Side-chain replacements in a minibinder against phosphopantetheine adenylyltransferase

The target was phosphopantetheine adenylyltransferase from an Oscillospiraceae bacterium.

Target sequence: MKDGKTVAIVPGSFDPITYGHIDIAKRAAALYDTVYLAVMINDQKKYTFSIEERERIAKRALYGVDNVCVISSKGMLWQLAKELSADAIVKGYRNQVDYDYEQKMAQFNAEKNPFAKTVLLEANEKYYCLSSTVVREKINNNESLEDMLPRAAINEINEILSKRKKS

Starting binder sequence: MSFFERVGVSPEDERQIHEEFRREVEREGARTDNAMYSVFSRVLPQFAPLPDDIDILEYLFFIVQKDYLAQ

Co-folded model of the target and the binder:
Amino acid sequence: MKDGKTVAIVPGSFDPITYGHIDIAKRAAALYDTVYLAVMINDQKKYTFSIEERERIAKRALYGVDNVCVISSKGMLWQLAKELSADAIVKGYRNQVDYDYEQKMAQFNAEKNPFAKTVLLEANEKYYCLSSTVVREKINNNESLEDMLPRAAINEINEILSKRKKS
Amino acid sequence: MSFFERVGVSPEDERQIHEEFRREVEREGARTDNAMYSVFSRVLPQFAPLPDDIDILEYLFFIVQKDYLAQ
């Protein structure tokens, strides 16, 4: 381990980030010296928020967590882990089914990048029902987002949506 | 039970995904992981929506790629 400085990645689409993701990122930030919250991009997927918008929302949501850096990547997760010399990929799980599937994905990553381990954190029960899909549904239904993500991130979302209505 | 079934893809559609992946990889001459991933990312939506979680997409790709390379 280089001079005790450790690096973790928290990957996801974050379209947008939720309290569930923020909790995992903060717990990773308590375990590692640097955490990259990595907004992953696939050109074939339609996103509600652009890459720049997702990064801005996430940065607002993680205000005050000094050792978390929001980044984006078009490449595969194992390639990013190699590029960043990551010691860990940190993911959340909610149940045994999620855990079992995350273990399979961890085995895949280990075949591609034996230096980065997968660290699975059990999700906080109060966030079990939170997802980016639910946020997007609430936006479409013009419902409050207060239970989904912090006010600063909500303000960023509202600013984005206001600009879309003007164009 | 395959990982595809747990994301709502039938065994018949999974078989078709493998076949279409092979055909497109060979048609394009895709030889790198990134080129094959790009092929897979275009093939999967023909049968099922792309997953919200990108790491699930990568794992589905790994299953199909590993099978292709084993022959």

All structures and effects on binding were computed predictions, and none was measured.

The first mutant replaced E with N at binder position 58, in helix 4, where the glutamate lay against target M76 and L77 and hydrogen-bonded to the L77 backbone. The replacement was predicted to render the binder far less potent, and the starting design remained the parent sequence. The mutant could not be placed reliably on the target, suggesting that the site needed the length or charge of glutamate.

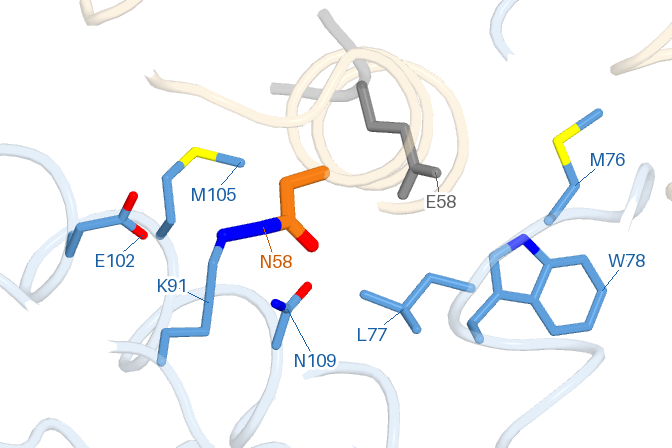
E to N at position 58 near target M76, L77 and W78, with the old side chain in gray, the new one in orange and target residues in blue. These views use one predicted model apiece and draw its polar contacts as dashes; only those that persist from model to model count as bonds in the text.

The second mutant combined F to S at position 3, R to H at 42, L to A at 50 and Y to I at 59. On the target, F3 had touched Y101, R42 had touched Q44, L50 had touched Q44 and K45, and Y59 had covered K104, M105 and F108. Predicted engagement waned sharply, and the mutant was dropped. No dependable binding geometry emerged. Each new side chain was smaller, so lost packing was a plausible cause, but no single replacement could be blamed.

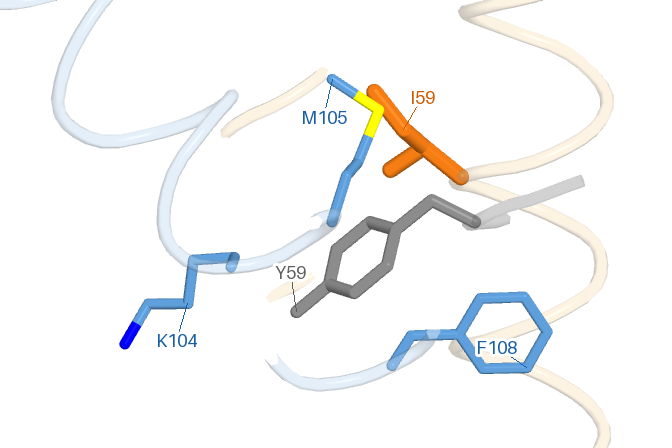
Y to I at position 59, laid onto the parent pose beside target K104, M105 and F108.

Next, P was replaced with K at position 45, in helix 3, where the proline had made no steady target contact. Put simply, the binder was predicted to stick more tightly, and this mutant became the parent sequence. The lysine hydrogen-bonded to the backbone of target Q44, while binder S38 gained a hydrogen bond to target D43 and the binder P51 backbone gained one to target K45. A flexible donor probably suited this polar loop, and removing proline may also have relaxed the helix.

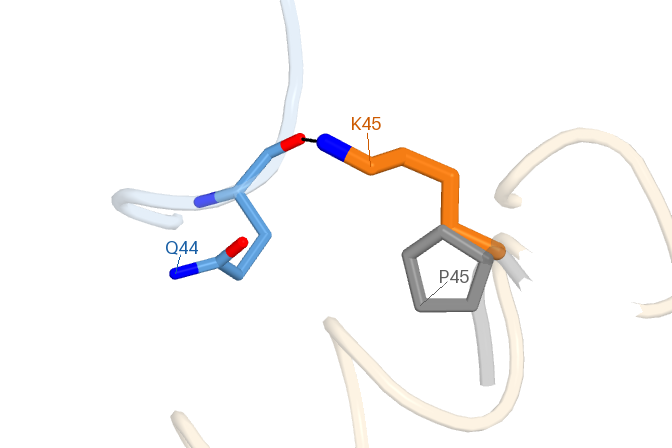
P to K at position 45, with target Q44.

The fourth mutant carried D to N at position 55. This helix 4 aspartate had contacted target M105 and formed a salt bridge with target K91, but sat close to the like charge of target E102. Modelled affinity improved over the parent sequence, and the replacement was kept. The asparagine rested against K91 without the salt bridge. Relief of repulsion from E102 apparently outweighed the lost ion pair.

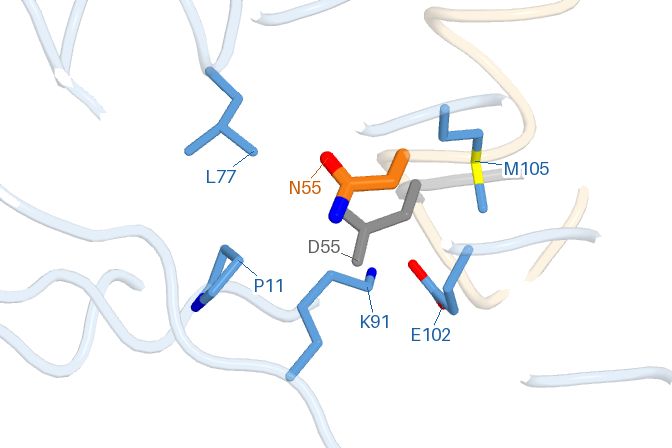
D to N at position 55, with target K91, E102 and M105.

I was then replaced with V at position 56, which leaned on target M105. The change was expected to leave binding about as it was, and the parent sequence stayed. Valine still reached M105, so the extra carbon of isoleucine seemed dispensable. Elsewhere, binder K66 gained a salt bridge with target E111.

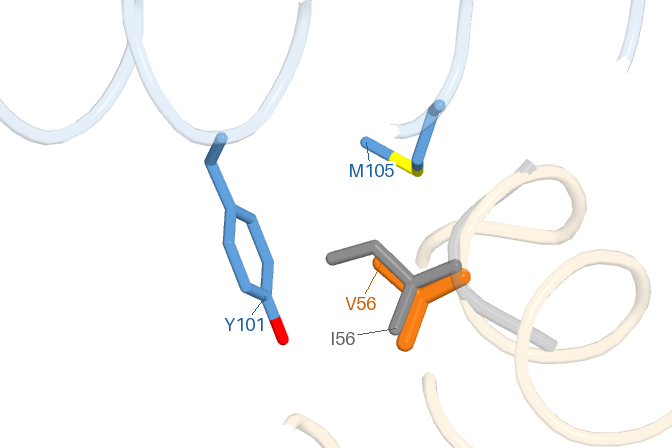
I to V at position 56, with target Y101 and M105.

The sixth mutant replaced R with L at position 42, where the arginine ran alongside target Q44. This rendered the binder far less potent in the prediction and was not retained. The complex no longer had a well-defined arrangement. A branched hydrophobic side chain may have been ill suited to this polar surface, although the arginine's modest contact did not explain so large an effect.

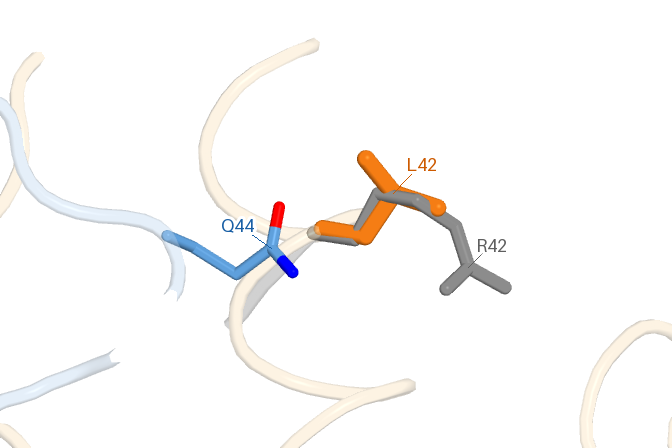
R to L at position 42, laid onto the parent pose beside target Q44.

The seventh mutant combined S to Q at position 2, Y to L at 37, R to K at 42 and F to Q at 62. On the target, S2 had grazed Y101, Y37 had touched M76 and hydrogen-bonded to N42, R42 had met Q44, and F62 had lain against M76, W78 and F108. Computed engagement waned, and the set was discarded. L37 kept M76 but lost the hydrogen bond, K42 kept Q44, and Q62 exchanged M76 and W78 for K112 while retaining F108. New hydrogen bonds from Q2 to target K104 and Q62 to target N113 perhaps failed to offset the removal of aromatic rings, but the individual effects were unresolved.

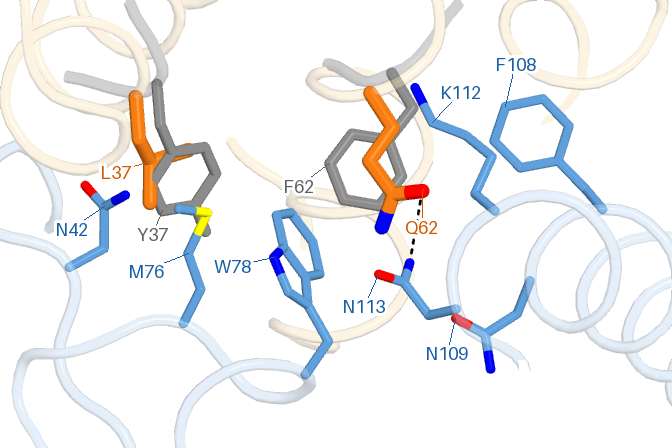
F to Q at position 62 and Y to L at position 37, with target N42, M76, W78, F108, K112 and N113.

The eighth mutant paired I to P at position 54 with I to V at 56, whose isoleucines had contacted target M40 and M105, respectively. The pair was predicted to make the binder stick more tightly, and both were carried forward. P54 fitted against target G12 and M40, and V56 reached target Y101 as well as M105. Binder N55 now touched target L77 and hydrogen-bonded to K91. Because valine alone had been neutral, the gain probably depended on proline, whose rigid ring suits the first turn of a helix.

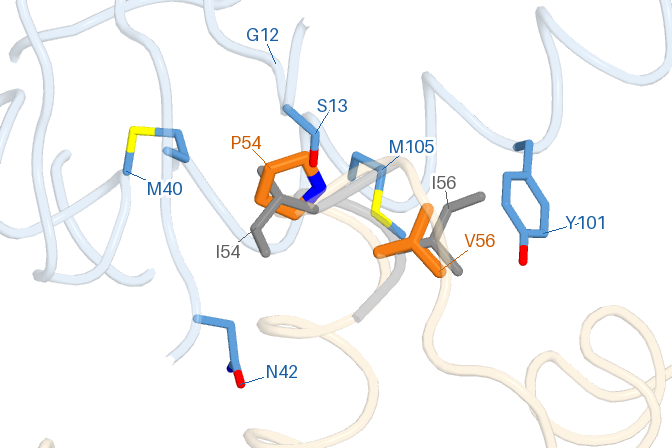
I to P at position 54 and I to V at position 56, with target G12, M40, Y101 and M105.

The ninth mutant carried D to S at position 33, S to H at 38, E to R at 58 and Y to H at 59. On the target, D33 had only brushed M76, W78 and Q79, and S38 had hydrogen-bonded to D43 and Q44. E58 had contacted M76, L77 and F108 and bonded to the L77 backbone, while Y59 had covered M105 and F108. Predicted affinity fell far below that of the parent sequence, which was retained. No credible placement was found. Charge reversal at 58 was a likely contributor, given the first mutant, but was not tested in isolation.

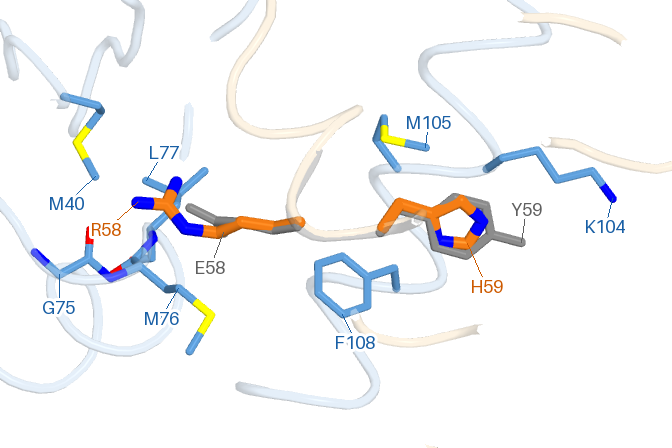
E to R at position 58 and Y to H at position 59, laid onto the parent pose with target M76, L77, M105 and F108.

N was next replaced with Y at position 34, a helix 3 residue that hydrogen-bonded to target Q79. The replacement was expected to weaken binding and was set aside. Tyrosine lay against target G75 instead, and binder V56 lost touch with target Y101. Contact with a glycine apparently did not make up for the hydrogen bond of the small amide.

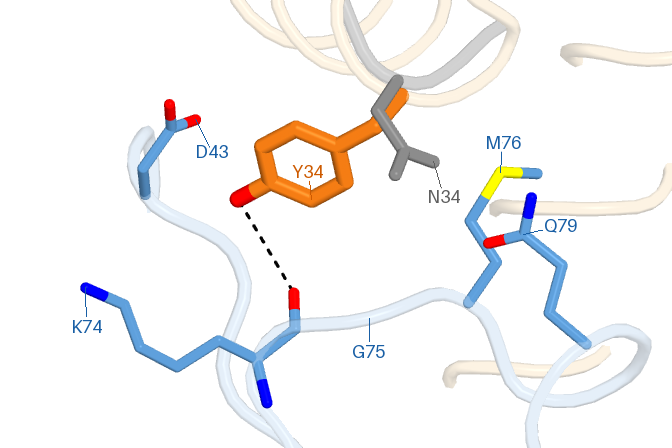
N to Y at position 34, with target G75, M76 and Q79.

The eleventh mutant replaced F with Y at position 62, whose ring rested on target F108, E111 and K112. The binder was predicted to be neither more nor less potent, and phenylalanine stayed. Tyrosine kept F108 and hydrogen-bonded to E111, while contact with K112 lapsed, as did that between binder V56 and target Y101. These changes seemed to balance, with either ring serving against F108.

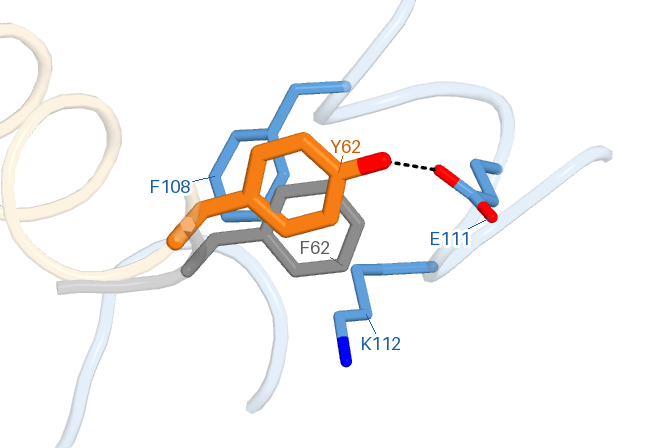
F to Y at position 62, with target F108, E111 and K112.

The twelfth mutant combined M to I at position 1, F to L at 3, Y to F at 37 and D to E at 52. M1 had lacked a steady partner, F3 had touched target Y101, K104 and M105, and Y37 had engaged target N42 and M76. D52, in the loop before helix 4, had formed salt bridges with target K45 and R136 and a backbone hydrogen bond to S13. Predicted engagement intensified, and this mutant became the parent sequence. E52 preserved those interactions, L3 kept only Y101, F37 kept only M76, and the I1 backbone bonded to Y101. Binder R6 gained a salt bridge with target D98, and binder E58 a hydrogen bond to the target W78 backbone. These added polar contacts may have helped, but no replacement could be credited individually.

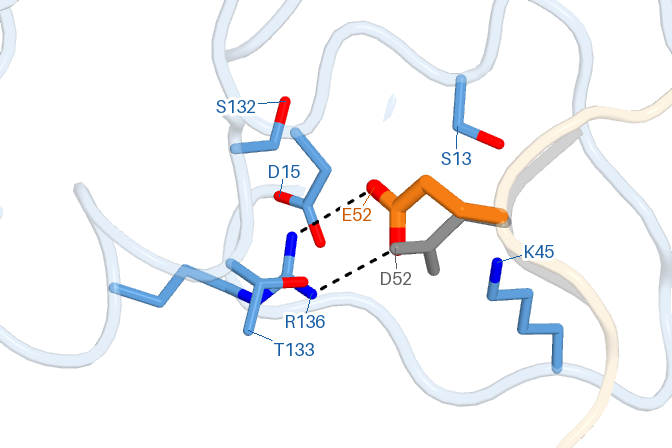
D to E at position 52, with target S13, K45 and R136.

E was then replaced with I at position 52, where the glutamate bridged target K45 and R136 and bonded to S13. In short, the binder was predicted to stick far less tightly, and the glutamate was kept. The mutant had no reliable position on the target, probably because a hydrocarbon side chain could not pair with the basic residues.

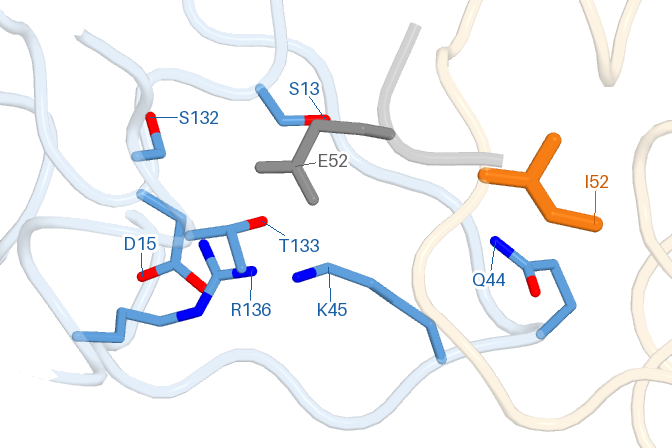
E to I at position 52, with target S13, K45 and R136.

The fourteenth mutant revisited E to N at position 58, which by now touched target M76, L77 and F108 and hydrogen-bonded to the L77 and W78 backbones. Computed affinity was greatly diminished, and the parent sequence stood. Asparagine retained only M76 and the bond to L77, and hydrogen bonds from binder S38 to target Q44 and binder N55 to target K91 disappeared. L77 and W78 begin a target helix, whose exposed backbone NH groups were probably better capped by a long, negatively charged side chain.

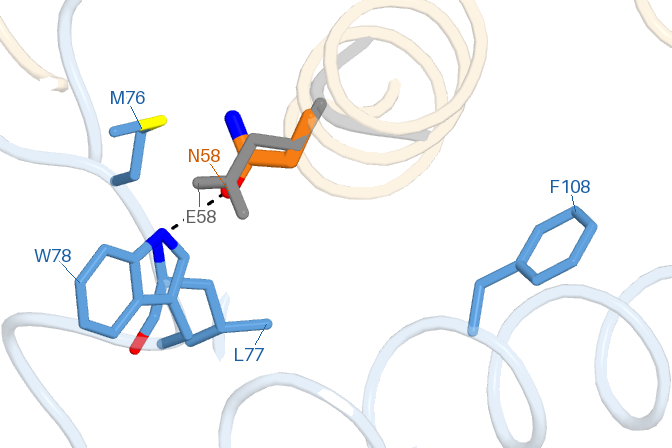
E to N at position 58, with target M76, L77, W78 and F108.

The fifteenth mutant paired S to T at position 2, which skimmed target Y101, with E to Q at 58, the partner of the L77 and W78 backbones. The pair was expected to weaken binding severely and was not adopted. T2 made no steady contact, and Q58, like asparagine, kept only M76 and the L77 bond. Because glutamine matches glutamate in length, this pointed to a need for the carboxylate itself, although an effect of threonine was not excluded.

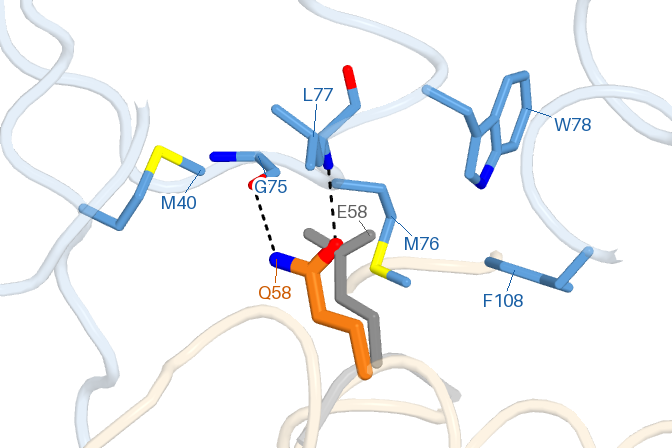
E to Q at position 58, with target M76, L77, W78 and F108.

P was next replaced with G at position 51, a loop residue whose backbone hydrogen-bonded to target K45. This was predicted to render the binder less potent, so proline remained. Glycine kept the bond, but binder L57 lost contact with target N42. Added flexibility may have loosened the loop that presented E52.

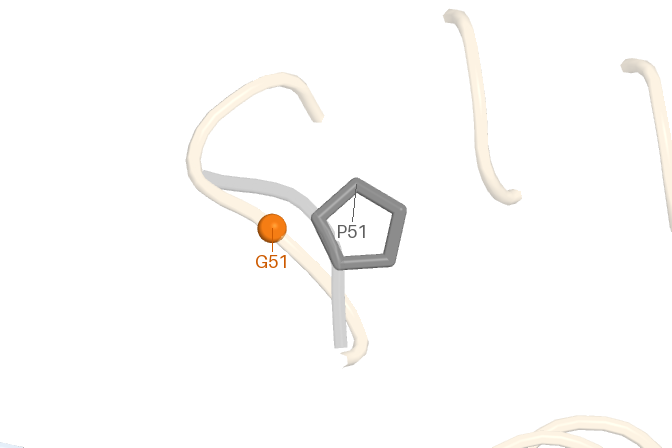
P to G at position 51, with no target residue close enough to be drawn.

The seventeenth mutant combined L to F at position 3, beside target Y101, with E to R at 58, beside target M76, L77, W78 and F108. Modelled engagement waned steeply, and neither replacement was kept. The binder could not be positioned with any certainty. Since earlier parent sequences had accommodated F3, the likelier cause was arginine, which cannot accept hydrogen bonds from backbone NH groups as a carboxylate does.

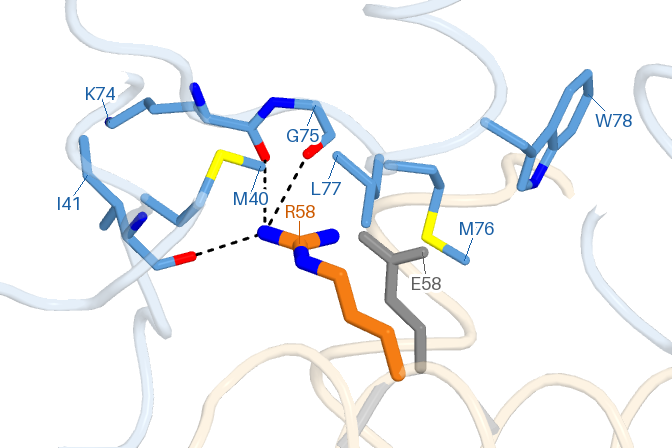
E to R at position 58, with target M76, L77 and W78.

The eighteenth mutant carried L to V at position 3, which touched target Y101, and P to E at 54, which sat against target G12 and M40. The binder was predicted to stick less tightly, and the parent sequence was unchanged. V3 kept Y101, while E54 kept M40 and formed a salt bridge with target K45 but lost G12. The backbone bond of binder E52 moved from target S13 to K45. Losing the proline may have shifted the loop, although the two replacements were not separated.

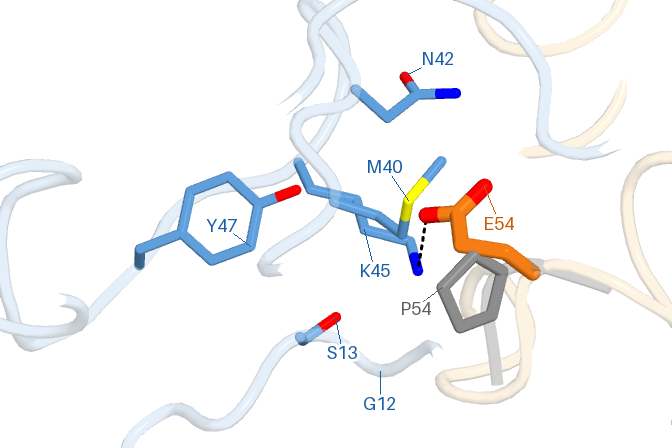
P to E at position 54, with target G12, S13, M40 and K45.

The nineteenth mutant replaced E with Q at position 52, the partner of target S13, K45 and R136. Predicted affinity dropped far below that of the parent sequence, and the replacement was rejected. Glutamine made only glancing contact with S13 and K45, without salt bridges. As with isoleucine, the missing negative charge was the probable cause.

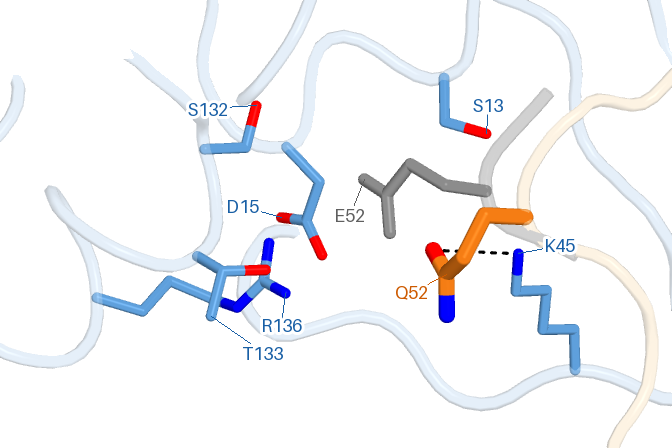
E to Q at position 52, with target S13, K45 and R136.

The best design overall was the twelfth mutant, which had a confidently modelled interface and was predicted to bind far better than the starting design. It differed from the start by I1, L3, F37, K45, E52, P54, N55 and V56.

Final binder sequence: ISLFERVGVSPEDERQIHEEFRREVEREGARTDNAMFSVFSRVLKQFAPLPEDPNVLEYLFFIVQKDYLAQ

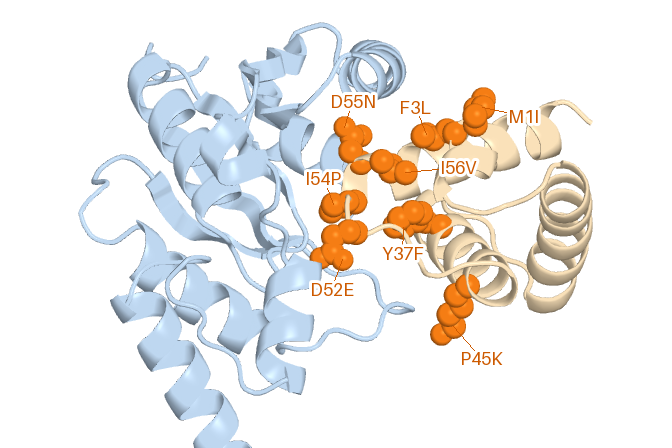
The final complex, with the target in pale blue, the binder in pale orange and side chains that differ from the start as orange spheres.

Overall, the predictions favored two acidic anchors on the binder: glutamate at 58 against the backbone of target L77 and W78, and a carboxylate at 52 between target K45 and R136. Around them, they favored prolines at 51 and 54, a neutral amide at 55 near target K91 and E102, and N34 facing target Q79. Arginine at 42 and lysine at 45 suited the loop around target Q44. The best design covered target M76, Y101, M105 and F108 with hydrophobic side chains at 3, 37, 56, 59, 61 and 62, and either I or V at 56 and F or Y at 62 had served about equally. The predictions disfavored neutralizing either anchor, even with a similar amide, and also disfavored leucine at 42, tyrosine at 34, glycine at 51 and a negative charge at 55.